Engineer: What is the target, and where is the site?

Analyst: It is a DinB-like domain-containing protein from unclassified Blastocatellia. The site spans several helices, their neighbouring loops and a short strand. All structures and binding outcomes here come from prediction, not measurement.

Engineer: The target sequence is MGNVDSFSAEFERLHCNLIEVLNLIPEDRLYWKPFESASFLRVYSCAELIVHIGAVVEYTFNGITSNFWDDPFEWTLREHLSTHALVAEYLEEAARVRRLAFEQMTDQDLSKTLYFPNGAPSTISELLLRALSHAAHHRGQVYAYVHLFSNARLPAIDARVR

The starting minibinder, our first template, is PELTPEELEKRRHRRERRKLIQELNKIPAKLQLPGDTLTPEERKRFLDLMRQIKEVSPDKKFKFMARYFRDNFPEQFGDEIEELLR

Do the binder mutations Arg15 to Ile, Leu33 to Gln and Ile53 to Trp favour or disfavour binding?

Analyst: They are predicted to disfavour it strongly. In the template's first helix, Arg15 forms a salt bridge with target Glu79 and Leu33 touches target Lys112; second-helix Ile53 meets target Phe68. The mutant cannot be placed reliably, so the cause is unclear.

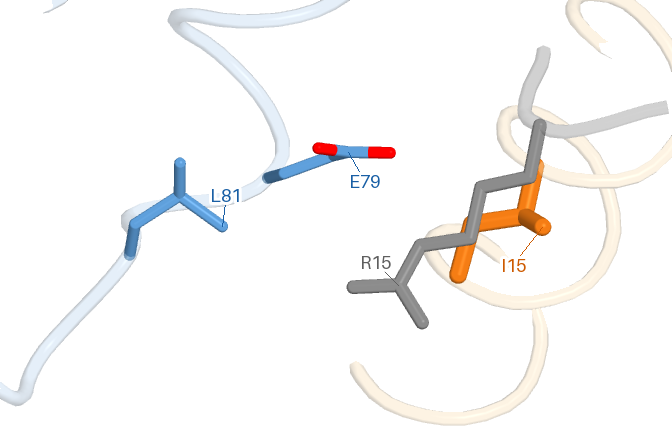
Arg15 to Ile near Glu79, with the old side chain gray, the new orange and target residues blue. Each close-up shows one of several predicted models, with close polar atoms joined by dashes; only those that persist from model to model count as bonds in the text.

Engineer: What is expected of Asn25 to Gln with Phe64 to Leu?

Analyst: Binding is expected to be much impaired. First-helix Asn25 hydrogen-bonds to target Asn62 and Ser66, and third-helix Phe64 rests on target Pro117. A longer amide and a smaller hydrophobe may fit poorly, but no dependable complex emerges.

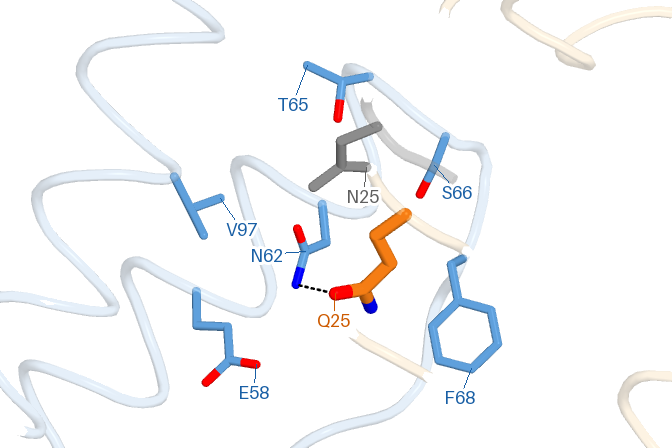
Asn25 to Gln near target Asn62, Thr65 and Ser66.

Engineer: Does predicted binding get better or worse with Asn25 to Ser and Leu33 to Ala?

Analyst: Worse, most likely. Serine trades asparagine's hydrogen bonds for one to target Thr65, and alanine loses target Lys112. Both may be too short.

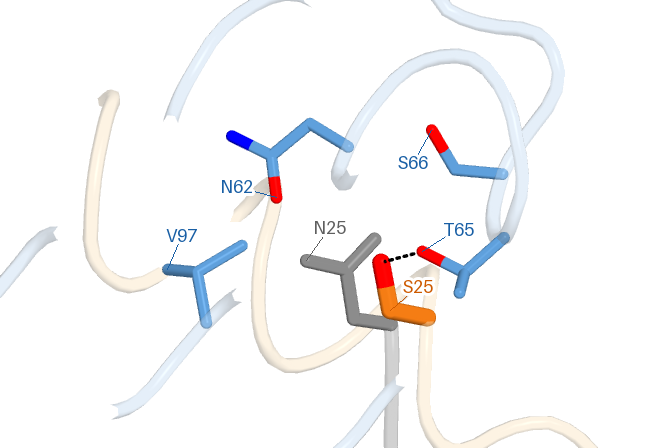
Asn25 to Ser near target Asn62, Thr65 and Ser66.

Engineer: Do Gln22 to Met and Ile53 to His strengthen or weaken binding?

Analyst: They are predicted to weaken it greatly. First-helix Gln22 hydrogen-bonds to target Glu93 and touches Val97, while histidine brings polarity to the position facing target Phe68. The mutant's placement is too uncertain to explain the loss.

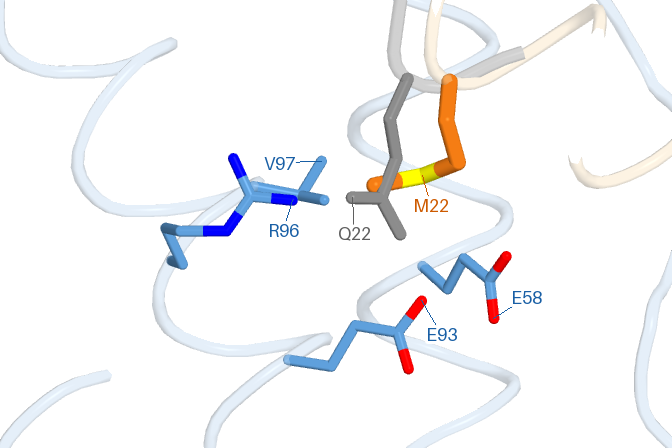
Gln22 to Met near target Glu93, Arg96 and Val97.

Engineer: Verdict on Gln22 to Phe with Phe69 to Leu?

Analyst: Predicted beneficial, and this becomes the template. Phe22 gives up the hydrogen bond but covers target Arg96, Val97 and Leu100, a helical patch whose hydrocarbon surface plausibly suits a ring. Third-helix Leu69 loses contact with target Asn67. The binder also shifts, so the credit cannot be apportioned.

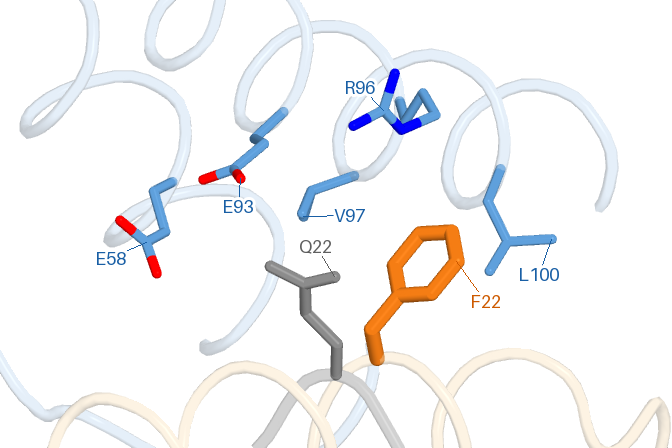
Gln22 to Phe near target Arg96, Val97 and Leu100.

Engineer: Rate Arg14 to Lys with Phe64 to Leu for predicted affinity.

Analyst: Strongly negative, most likely. First-helix Lys14, like arginine, lies against target Trp75 and near the like-charged Arg78. Phe64 now spans target Asn67, Trp69, Phe116 and Pro117, whereas leucine reaches only Pro117. That lost packing is the likelier cause.

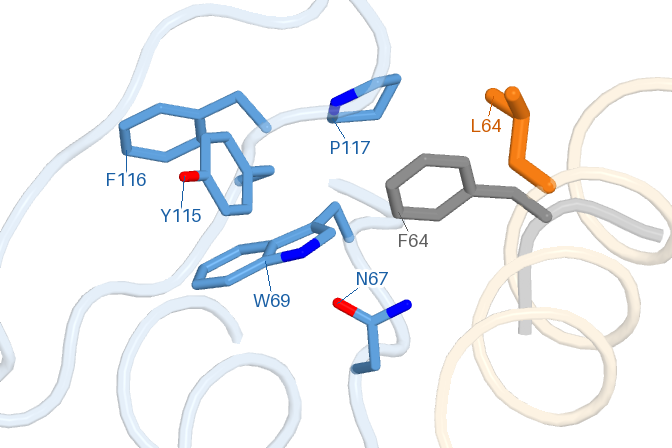
Phe64 to Leu near target Trp69, Phe116 and Pro117.

Engineer: Do Arg15 to Tyr, Arg18 to Gln and Tyr68 to Trp favour binding?

Analyst: They are predicted to disfavour it heavily. First-helix Arg18 pairs with target Glu58, hydrogen-bonds to Thr76 and lies against Trp75 and Tyr90; glutamine only grazes that area. Tyr15 loses the salt bridge to target Glu79, while third-helix Trp68 keeps touching target Asn67. Removing two positive charges from an acidic patch probably hurts.

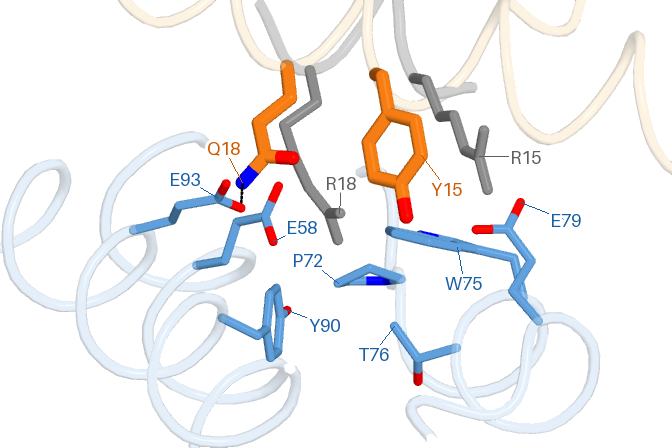
Arg18 to Gln and Arg15 to Tyr near target Glu58, Thr76 and Glu79.

Engineer: What is the outlook for Arg18 to Phe, Phe22 to Gln and Lys30 to Gln?

Analyst: Binding is predicted to be far weaker than the template's. Phe18 touches target Glu58 but cannot form the salt bridge, and Gln22 keeps only Val97 of its patch. First-helix Gln30 gains packing against target Thr65 and Gln104, apparently too little to compensate.

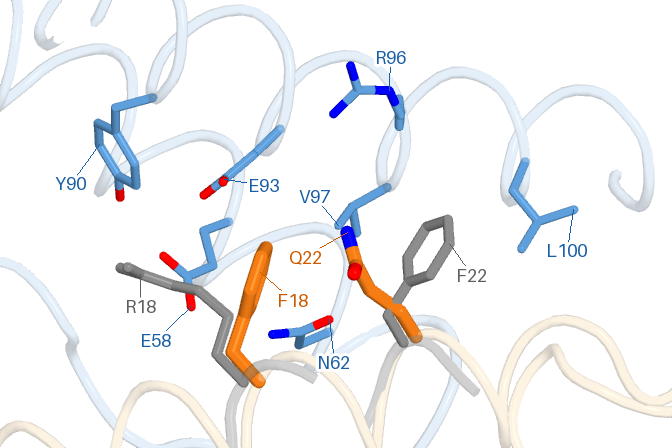
Arg18 to Phe and Phe22 to Gln near target Glu58, Val97 and Leu100.

Engineer: Is modelled binding better or worse with Arg17 to Tyr, Lys30 to Gly and Met65 to Ala?

Analyst: Most likely neither, so the template stays. First-helix Tyr17 and third-helix Ala65 both still meet target Phe68, and Lys30 had little contact to lose. Salt bridges from binder Arg17 and Lys61 to target Asp70 disappear, perhaps offset by new packing from binder Leu24 and Leu31.

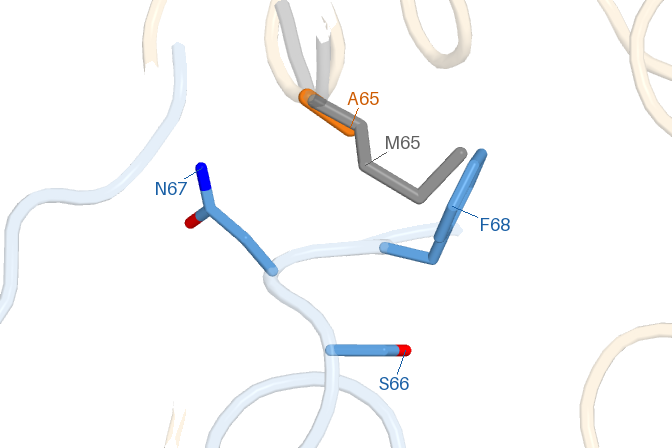
Met65 to Ala near target Ser66, Asn67 and Phe68.

Engineer: Do Pro28 to Thr, Pro34 to Arg and Lys61 to Thr strengthen or weaken binding?

Analyst: They are predicted to strengthen it, and all three enter the template. In the first helix, Thr28 hydrogen-bonds to target Ser66 and the Thr65 backbone, where proline made no lasting contact. Arg34 exchanges proline's contact with target Asp109 for hydrogen bonds to Gln104 and the Glu103 backbone. Third-helix Thr61 loses the bridge to target Asp70 but packs against it and Phe68. The new hydrogen bonds may explain the gain, though no mutation is isolated.

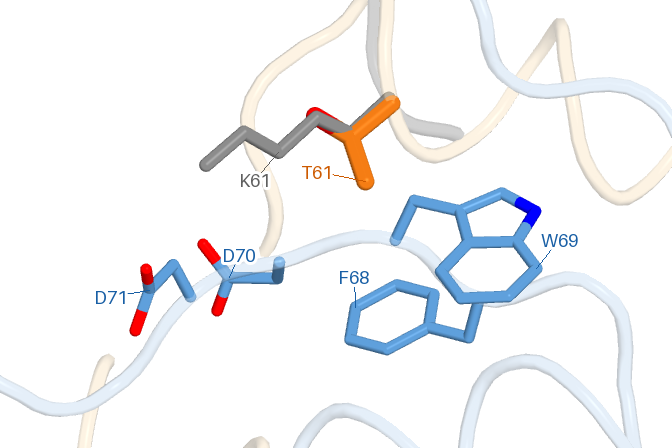
Lys61 to Thr near target Phe68 and Asp70.

Engineer: Your verdict on Phe22 to Ile, Phe64 to Leu and Tyr68 to Leu?

Analyst: Predicted to be very detrimental. Ile22 retains only target Val97, Leu64 loses steady contact altogether, and Leu68 moves from target Asn67 and Leu114 to Pro117. These branched side chains seem unable to cover what the rings did.

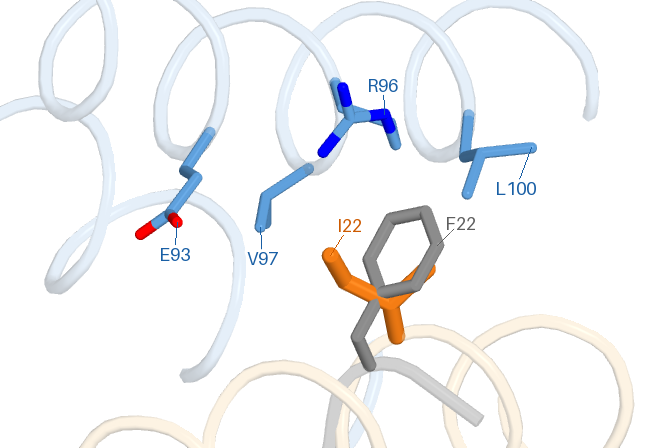
Phe22 to Ile near target Arg96, Val97 and Leu100.

Engineer: How do Ala29 to Phe and Met65 to Leu rate for computed affinity?

Analyst: Sharply negative, most likely. First-helix Phe29 touches target Gln104 as alanine did, but binder Leu33 loses target Ala101 and Gln104. Leu65 only brushes the target loop from Ser66 to Phe68. Since Ala65 was tolerated in another combination, crowding by the ring or leucine's branch seems likelier than a need for methionine.

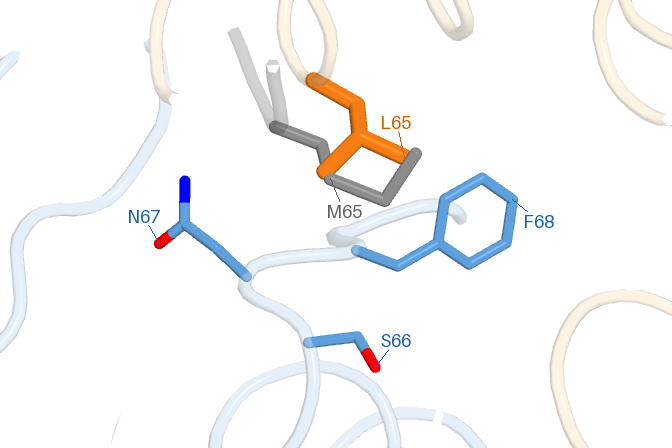
Met65 to Leu near target Ser66, Asn67 and Phe68.

Engineer: Do Phe22 to Lys, Thr28 to Gln and Gln32 to Met favour or disfavour binding?

Analyst: They are predicted to disfavour it. Lys22 gains a salt bridge to target Glu93 but sits near the positive Arg96 and loses Leu100. Gln28 still bonds to target Ser66 but not Thr65. First-helix Met32 drops glutamine's hydrogen bonds to target Ile64 and Lys112. Each could contribute.

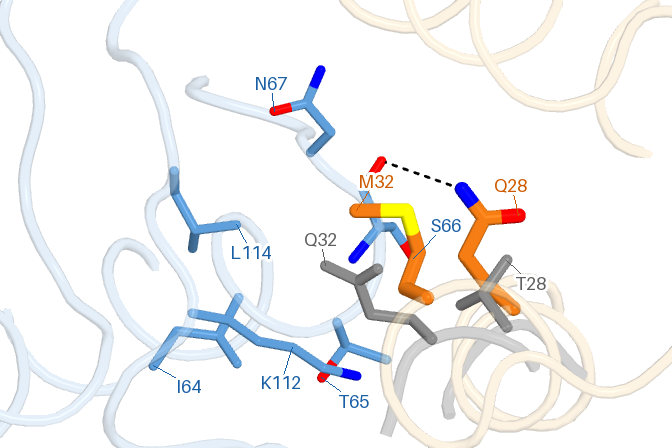
Gln32 to Met and Thr28 to Gln near target Ile64, Thr65, Ser66 and Lys112.

Engineer: What should we expect from Phe22 to Met with Asp59 to Val?

Analyst: Expected binding is comparable to that of the template, which stays. Met22 loses target Leu100 but still covers Arg96 and Val97, and third-helix position 59 has no steady contact either way. This hints that Ile53 to His caused the earlier Met22 design's loss, though the template differed.

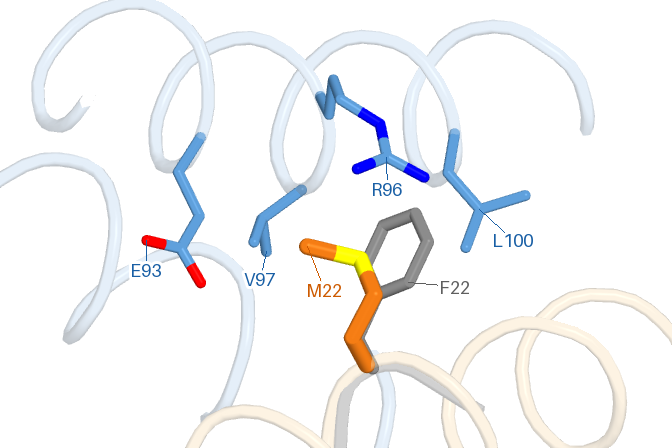
Phe22 to Met near target Arg96, Val97 and Leu100.

Engineer: Does predicted binding get better or worse with Ile21 to Met and Phe22 to Tyr?

Analyst: Most likely neither, and they are not kept. Tyrosine covers the same patch as phenylalanine. First-helix Met21 keeps target Phe68 but loses Asn62, and binder Thr28 loses its bond to target Thr65, at no evident cost.

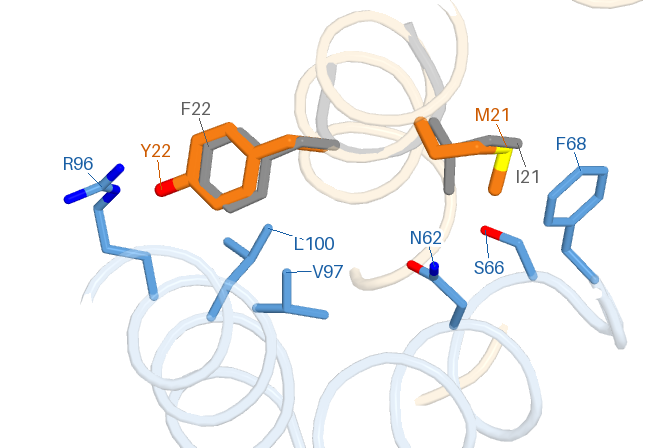
Phe22 to Tyr and Ile21 to Met near target Phe68, Val97 and Leu100.

Engineer: Which design is best overall?

Analyst: The one combining Gln22 to Phe, Pro28 to Thr, Pro34 to Arg, Lys61 to Thr and Phe69 to Leu. It is predicted to bind far better than the start, with a confidently modelled interface. Its sequence is PELTPEELEKRRHRRERRKLIFELNKITAKLQLRGDTLTPEERKRFLDLMRQIKEVSPDKTFKFMARYLRDNFPEQFGDEIEELLR

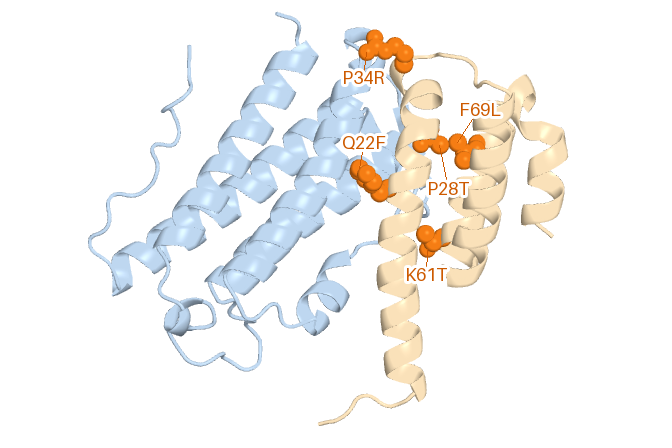
The final complex, with the target pale blue, the binder pale orange and side chains that differ from the start as orange spheres.

Engineer: What does this target want from a binder?

Analyst: The first and third helices carry the interface, though the mutations come in groups, so each preference is an inference. The predictions favour arginine at binder positions 15 and 18, facing target Glu79 and Glu58. They favour phenylalanine, tyrosine or methionine at 22, over target Arg96 and Val97, and phenylalanine at 64, against target Trp69, Phe116 and Pro117. Between these they favour hydrogen bonding: binder Asn25, Thr28 and Gln32 along the target stretch from Asn62 to Ser66, and Arg34 by target Gln104.

Salt bridges to target Asp70 look replaceable. The predictions argue against neutralising Arg15 or Arg18, putting glutamine, lysine or isoleucine at 22, changing Asn25 or shrinking Phe64 to leucine, and more tentatively against pairing a bulky ring at 29 with leucine at 65.